Our target is a GyrI-like small molecule binding domain-containing protein from Bacilli, possibly just one domain of it.

Target sequence: MIRKYLKRIFIRDYDPFAIKLGYQKWKEAKENTFAIFYSERDAWWFATELPDNKWAVWNDEGQMPHPFTVFSTWGEAIGYLREVFEQEGFPEQNWKPEGYNEGEDVFLKRPDKKMCEEVRLFVMERSFE

The site spans a helix carrying Y80, E83, V84, Q87 and E88, strand residues including E40, W45, T69 and F71, and loop residues such as R41, E61, P67 and F68.

Our binder is an antibody Fv, which starts as: VH: DVQLQESGPSLVKPSQTLSLTCSVTGDSVTSRFWSWIRKFPGNRLEYMGYVNHYGIPYYNPSLKSRISITRDTSKNQYYLDLNSVTTEDTATYYCANGSGSYWGQGTLVTVSA VL: DIVLTQSPATLSVTPGNSVSLSCRASQSVKKFLHWYQQKSHESPRLLIKYALILVSGIPSRFSGSGSGTDFTLSINSVETEDFGMYFCQQSKEKTSTFGGGTKLEIK

Predicted complex (target, then binder):
Amino acid sequence: MIRKYLKRIFIRDYDPFAIKLGYQKWKEAKENTFAIFYSERDAWWFATELPDNKWAVWNDEGQMPHPFTVFSTWGEAIGYLREVFEQEGFPEQNWKPEGYNEGEDVFLKRPDKKMCEEVRLFVMERSFE
Amino acid sequence: DVQLQESGPSLVKPSQTLSLTCSVTGDSVTSRFWSWIRKFPGNRLEYMGYVNHYGIPYYNPSLKSRISITRDTSKNQYYLDLNSVTTEDTATYYCANGSGSYWGQGTLVTVSA
Amino acid sequence: DIVLTQSPATLSVTPGNSVSLSCRASQSVKKFLHWYQQKSHESPRLLIKYALILVSGIPSRFSGSGSGTDFTLSINSVETEDFGMYFCQQSKEKTSTFGGGTKLEIK
């Protein structure tokens, strides 16, 4: 109950970040955002498809608006994310790209937007800890 | 929280092996990469190498034939052995995790006859 | 080997003023550039990872920018606890390297 109320409050605070990504509202940005892997300190790494069909990669550590790096293609974005993941040395179970059915290869195809609802939950989890 | 602590001798004679231990608490030595870094007089930092979560080491080429980084999962420790030391190996030695988020306090090792 | 060149070697500043510290790489390290602070008698502390990302618990007056070969650490309104050494580190290669450091001192 209290956590759901706090999620609603912090969702409104994300609009400035969405504007930097090129969206009007966070609702639009998060529908195009995919969690990729879990890192330390309960932070996650994300990829967001931008309105110009490029990809922003960002980590949700710290306060909004988060810094992000833009890549022209999904292949470049996911390749960078994999390189970061491997440098950190986290267990492979932390690699959990959203937007894929079991067995699909994230390096061969972009993620499916129809699975974006789980991303909304991941983005807000830090607000409650 | 993760904590690291170096232990070992503060004085080593030339040509001997410098051996240090890093004790890890708050995390498993098998769940991250673990590294050794040293700081020379004059504030120059040198990355010495790391051991990955499978126990496979990777070394700075400048140290390649002299260095060994190993671990003991039952003690939750990892180790530095540096062979054939000279006075140029005098430095403060740090253990740290691979991302550099956690560091030990550092231990000064002097190599002197 | 990837050489990181930090400038200036020493930077004197009055608290309250803002500063920028430079790190230049001999070849592209993309975004694999990290910034550390080391105060006297302390271990290094990670401030900025992957060029841009402020580590949790680090004051918001610190920020990072850059990609490729040119990187900057900025400190907005320097405080007395900020004085000390600052190092950049590249992790593009498994044989990571550090810059020579910039000493930030009171003017």

Binder residues are marked VH or VL, and unmarked residues belong to the target. Numbering is sequential along each chain, with no antibody scheme. Each round mutates the best design so far, the parent sequence, and is compared with it. Every structure and outcome here reflects how a prediction model sees the interface, and none is a lab measurement.

## Round 1

We begin with VH S101->R in CDR-H3, and the calculation favors it. Serine hydrogen-bonds to E40, while the longer, positive arginine forms salt bridges with both E40 and E61. That probably outweighs its closeness to the positive R41. VH R32 also picks up a contact with F90. This becomes the parent sequence.

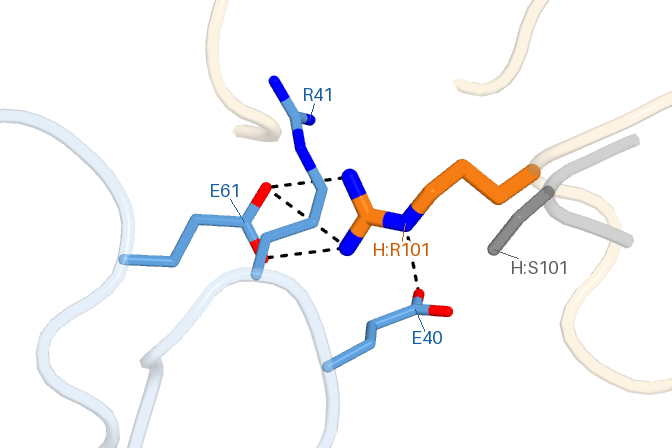
VH S101->R beside E40, R41 and E61, with the old side chain gray, the new one orange and target residues blue. Throughout, dashed lines are the polar contacts of just the one model drawn; some don't hold up in repeat predictions, and the text doesn't count them.

## Round 2

Next door, VH Y102->F makes no real difference. Tyrosine only grazes E40 and R41, and phenylalanine grazes E40, so the hydroxyl seems to matter little here. We keep tyrosine.

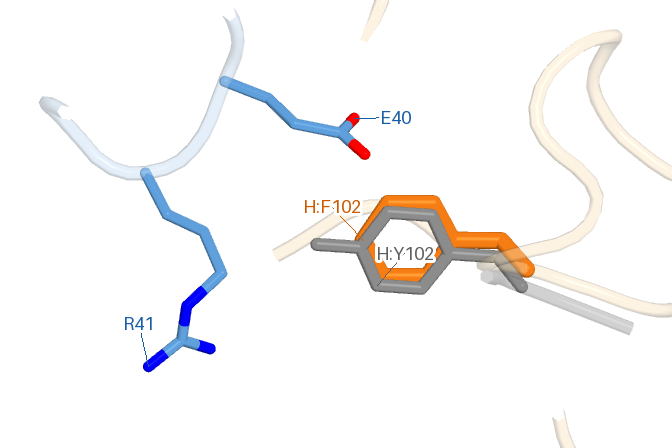
VH Y102->F with target E40 and R41.

## Round 3

VH R101->P is strongly disfavored by the calculation. Both salt bridges go, and proline finds no lasting contact. The binder shifts, and VL K31 leaves T69. Besides removing the charge, proline may distort the loop. Arginine stays.

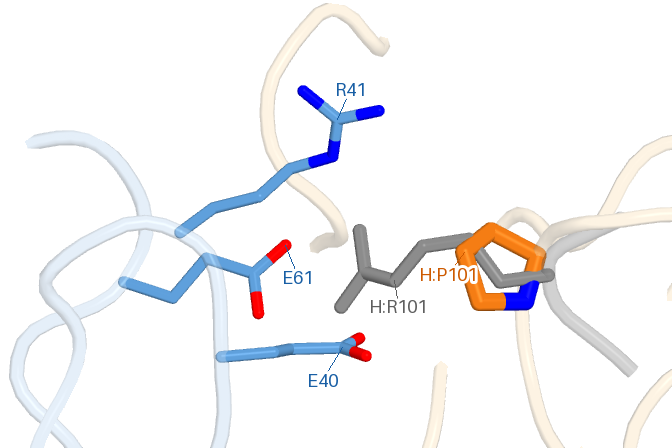
VH R101->P near target E40, R41 and E61.

## Round 4

Over in CDR-L1, the calculation disfavors VL K31->Y. Either side chain rests against T69 and Y80, so the local contacts don't explain why, although VH R32 does lose F90 farther away. The parent sequence stands.

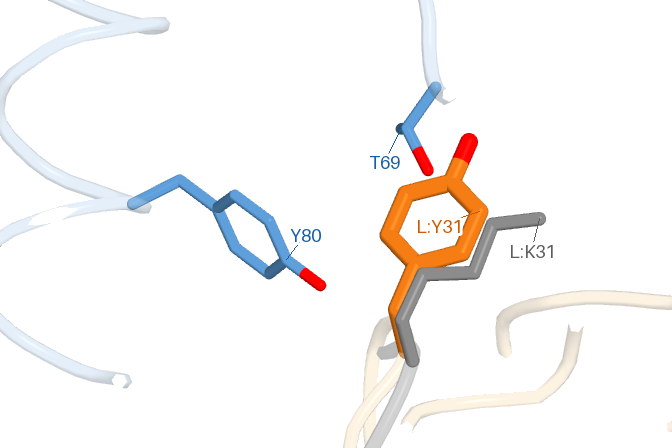
VL K31->Y against target T69 and Y80.

## Round 5

Now take VL Y50->L in CDR-L2, which is heavily disfavored. Leucine still touches W45 and V84, but gives up tyrosine's packing and hydrogen bond with E88. A new hydrogen bond from VH H53 to the G89 backbone does not compensate. We keep tyrosine, whose ring and hydroxyl apparently suit a greasy patch with an acidic edge.

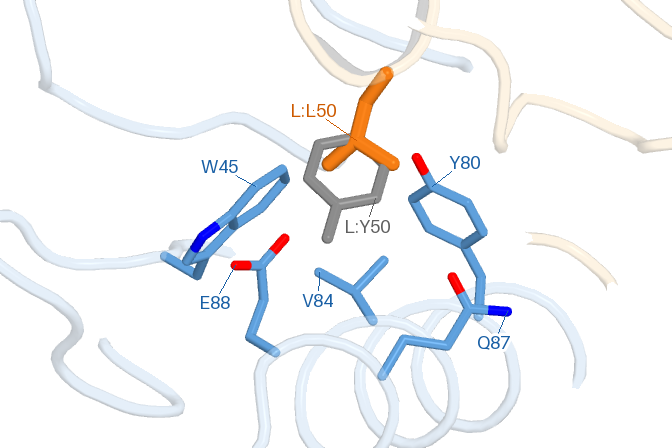
VL Y50->L among target W45, V84 and E88.

## Round 6

VH R101->Y comes out level with the parent sequence. In place of arginine's salt bridges, tyrosine lies against E40, R41 and E61 and hydrogen-bonds to E61. This suggests that reach and polar contact can substitute for charge. With nothing gained, arginine remains.

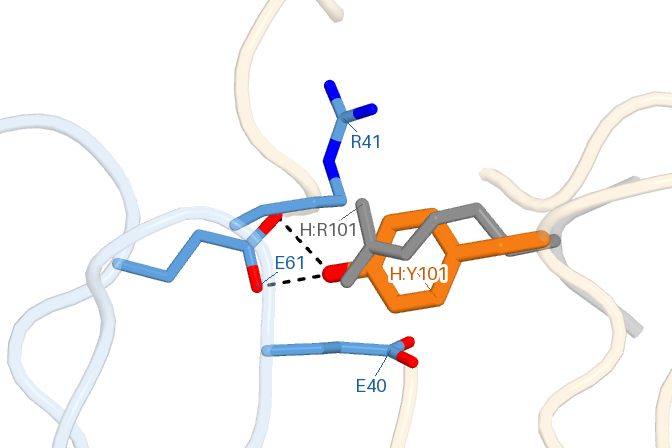
VH R101->Y alongside target E40, R41 and E61.

## Round 7

In CDR-H1, VH R32->L is disfavored by the calculation. Arginine here makes salt bridges with E40 and E88, hydrogen-bonds to the E88 backbone and touches F90. Leucine retains only F90. The likely cost is losing those polar contacts with nothing to replace them, and the mutation is dropped.

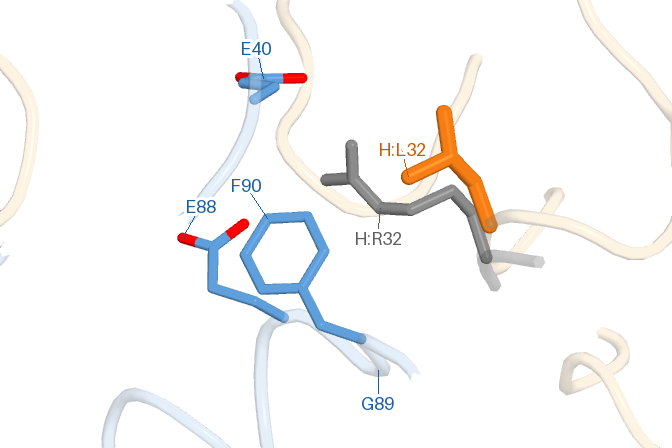
VH R32->L with target E40, E88, G89 and F90.

## Round 8

Back in CDR-L2, VL L52->Y is strongly disfavored. Leucine touches just P67, whereas tyrosine adds F68 and T69, with hydrogen bonds to T69 and the backbones of V57 and T69. But notice the other chain: VH R101 loses its salt bridge to E40, and VH R32 loses F90. Fitting the bulky ring may pull the rest of the interface out of line. We stay with leucine.

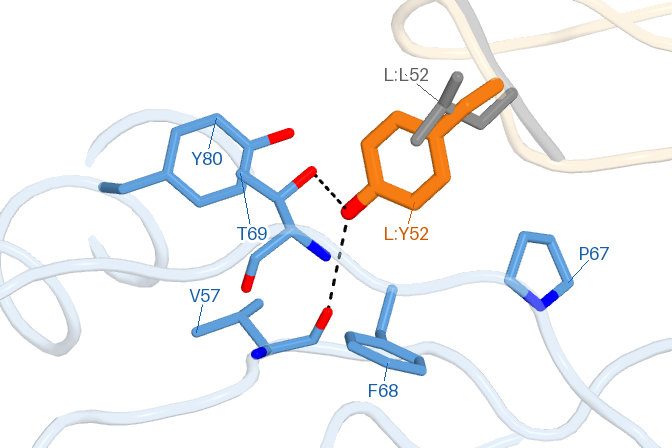
VL L52->Y amid target V57, P67, F68 and T69.

## Round 9

VL K31->L is favored by the calculation and joins the parent sequence. Its partners are still T69 and Y80, so the contacts alone give no reason. Perhaps a compact hydrophobic side chain fits there better than either charged lysine or the larger tyrosine.

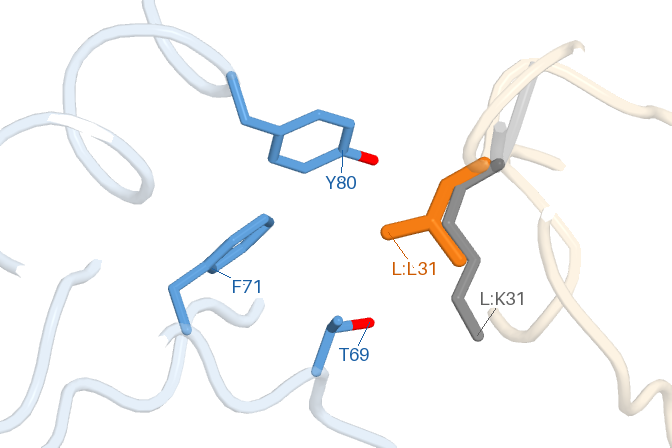
VL K31->L beside target T69, F71 and Y80.

## Round 10

With VL I53->V, the calculation is indifferent. The shorter side chain trades W45 for N59. Meanwhile VL L52 gains F68, and VL K92 loses its salt bridge with E83. These changes may cancel out, and isoleucine is retained.

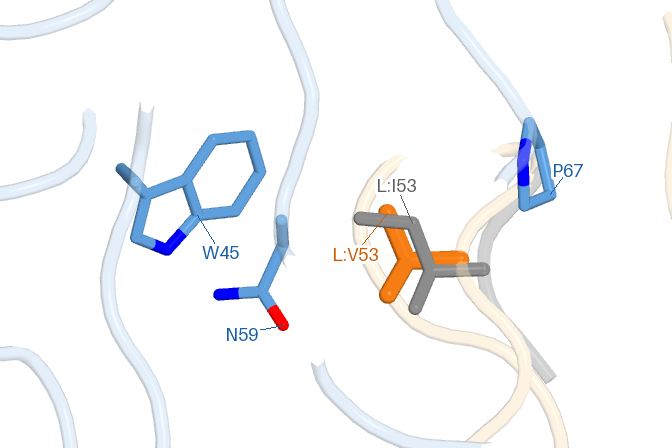
VL I53->V near target W45, N59 and P67.

## Round 11

Here three mutations arrive together, VH R32->G + VH S99->N + VL L52->N, and the calculation favors the set. VH G32 gives up arginine's salt bridges and merely brushes E88 and G89. However, VH N99 hydrogen-bonds to both E40 and E88, where serine reaches only E40, and may thus take over part of arginine's role.

VL N52 keeps the P67 contact and adds hydrogen bonds to T69 and the F68 backbone, with much less bulk than tyrosine. VL L31 also gains F71. We cannot credit any single mutation, and all three pass into the parent sequence.

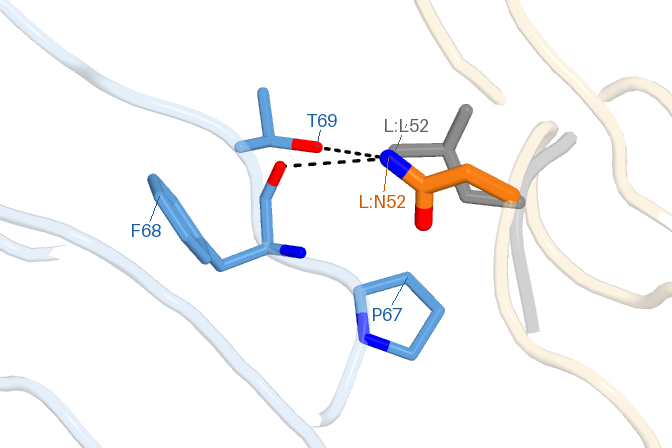
VL L52->N with target P67, F68 and T69.

## Round 12

VH N99->K + VL F32->Q + VL N52->M is sharply disfavored. The model cannot place the binder reliably, so we have no new contacts to read. The set replaces both hydrogen-bonding asparagines and a ring that lies against Y80, E83, V84 and Q87. Any of these changes could be responsible, and none is kept.

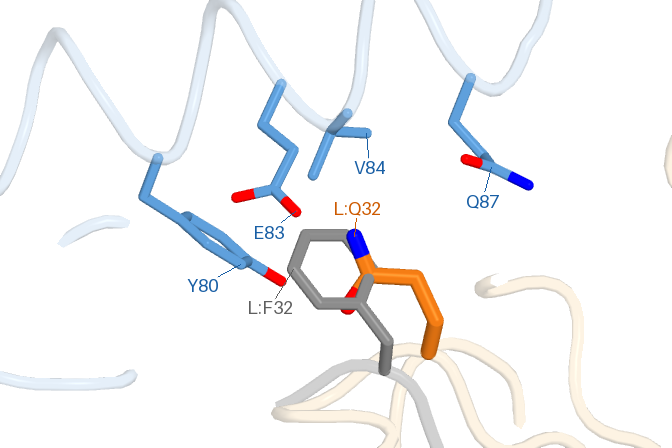
VL F32->Q and target Y80, E83, V84 and Q87.

## Round 13

On its own, VL F32->G is strongly disfavored by the calculation. Glycine has no side chain to cover the helix and makes no stable contact. The losses spread: VH R101 loses its E40 salt bridge, VL L31 leaves F71, and VL N52 loses its bond to the F68 backbone. Phenylalanine seems to steady the wider interface, and it stays.

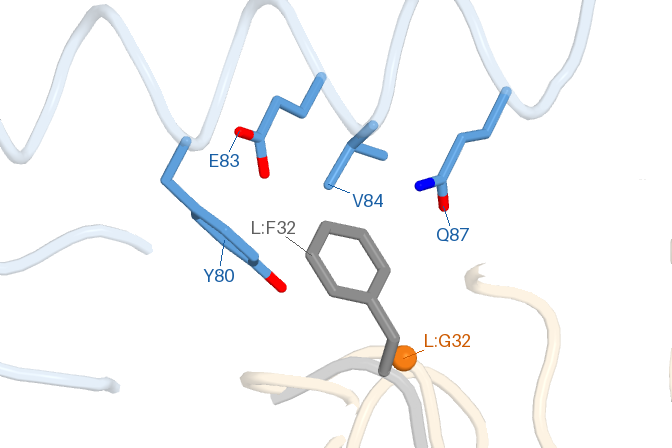
VL F32->G facing target Y80, E83, V84 and Q87.

## Round 14

The combination VH N99->S + VL L31->V + VL F32->A is heavily disfavored, with no dependable placement of the binder. Each mutation shrinks a side chain that touches the target. Given the previous round, the missing ring is a plausible cause, but we cannot separate it from the others. The parent sequence is unchanged.

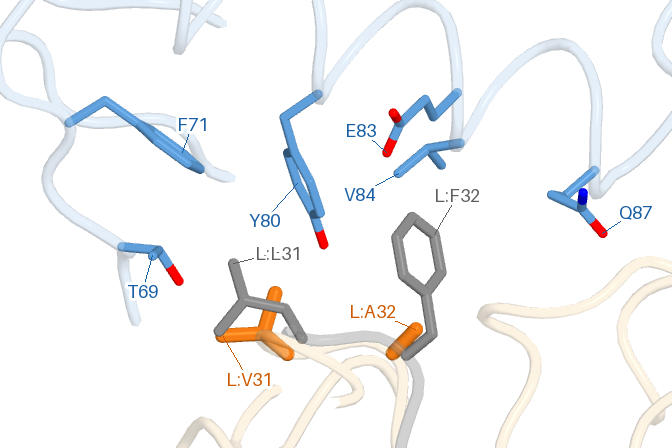
VL L31->V + VL F32->A with target T69, F71, Y80, E83, V84 and Q87.

## Round 15

VL V55->L is neither favored nor disfavored. Both side chains only skim E61, so the extra carbon appears to have little to act on. Valine remains.

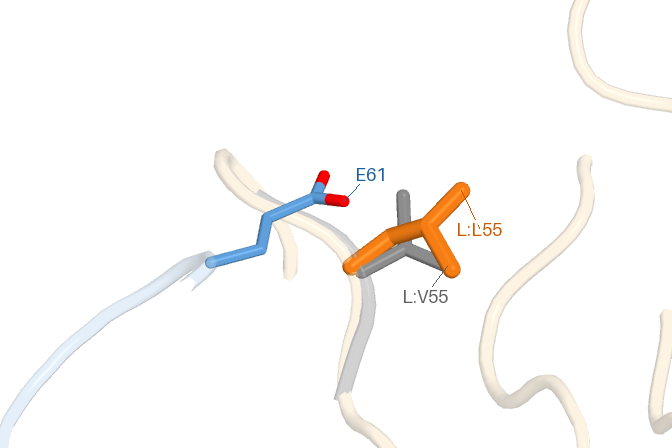
VL V55->L next to target E61.

## Round 16

For VH R101->Y + VL L31->A + VL N52->S, the result is strongly disfavored, and the set is discarded. The binder's position is too uncertain to assign contacts. Since the tyrosine alone is neutral in an earlier parent sequence, we might suspect the two shortened VL side chains around T69, though the mutations may also act together.

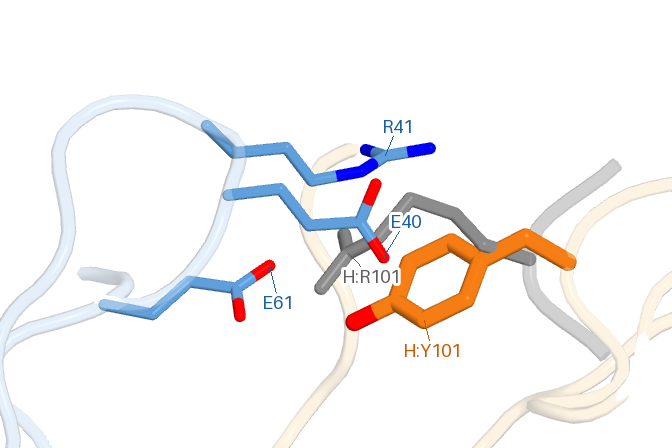
VH R101->Y shown with target E40, R41 and E61.

## What this target wants

The best design is the one from round 11, which the calculation favors far above the start. It carries VH R32->G + VH S99->N + VH S101->R + VL K31->L + VL L52->N. Its interface is predicted with confidence, though real binding is untested.

Final sequence: VH: DVQLQESGPSLVKPSQTLSLTCSVTGDSVTSGFWSWIRKFPGNRLEYMGYVNHYGIPYYNPSLKSRISITRDTSKNQYYLDLNSVTTEDTATYYCANGNGRYWGQGTLVTVSA VL: DIVLTQSPATLSVTPGNSVSLSCRASQSVKLFLHWYQQKSHESPRLLIKYANILVSGIPSRFSGSGSGTDFTLSINSVETEDFGMYFCQQSKEKTSTFGGGTKLEIK

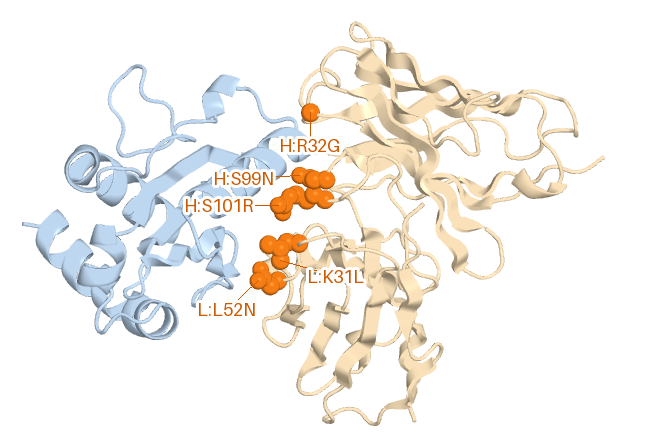
The whole final complex, with the target pale blue, the binder pale orange and side chains that differ from the start as orange spheres.

So what do the predictions favor? First, two aromatic anchors: VL F32 on the helix, and VL Y50 against W45 and V84 with a hydrogen bond to E88.

Second, they favor partners for the target's glutamates. VH 101 suits a long side chain that reaches E40 and E61, with tyrosine matching arginine as a single mutation. VH N99 bonds to E40 and E88, although its benefit is never isolated. VL K30 and VL K92 pair with E83, and VL K49 with E61, but no round mutates them.

Third, they favor medium-sized side chains around T69: leucine at VL 31 and, as part of a set, asparagine at VL 52.

The predictions argue against stripping either aromatic anchor, putting proline at VH 101, removing a glutamate's partner without a replacement, or placing tyrosine at VL 31 or VL 52. And they ask us to look at the whole interface, because contacts gained at one position can come with losses elsewhere.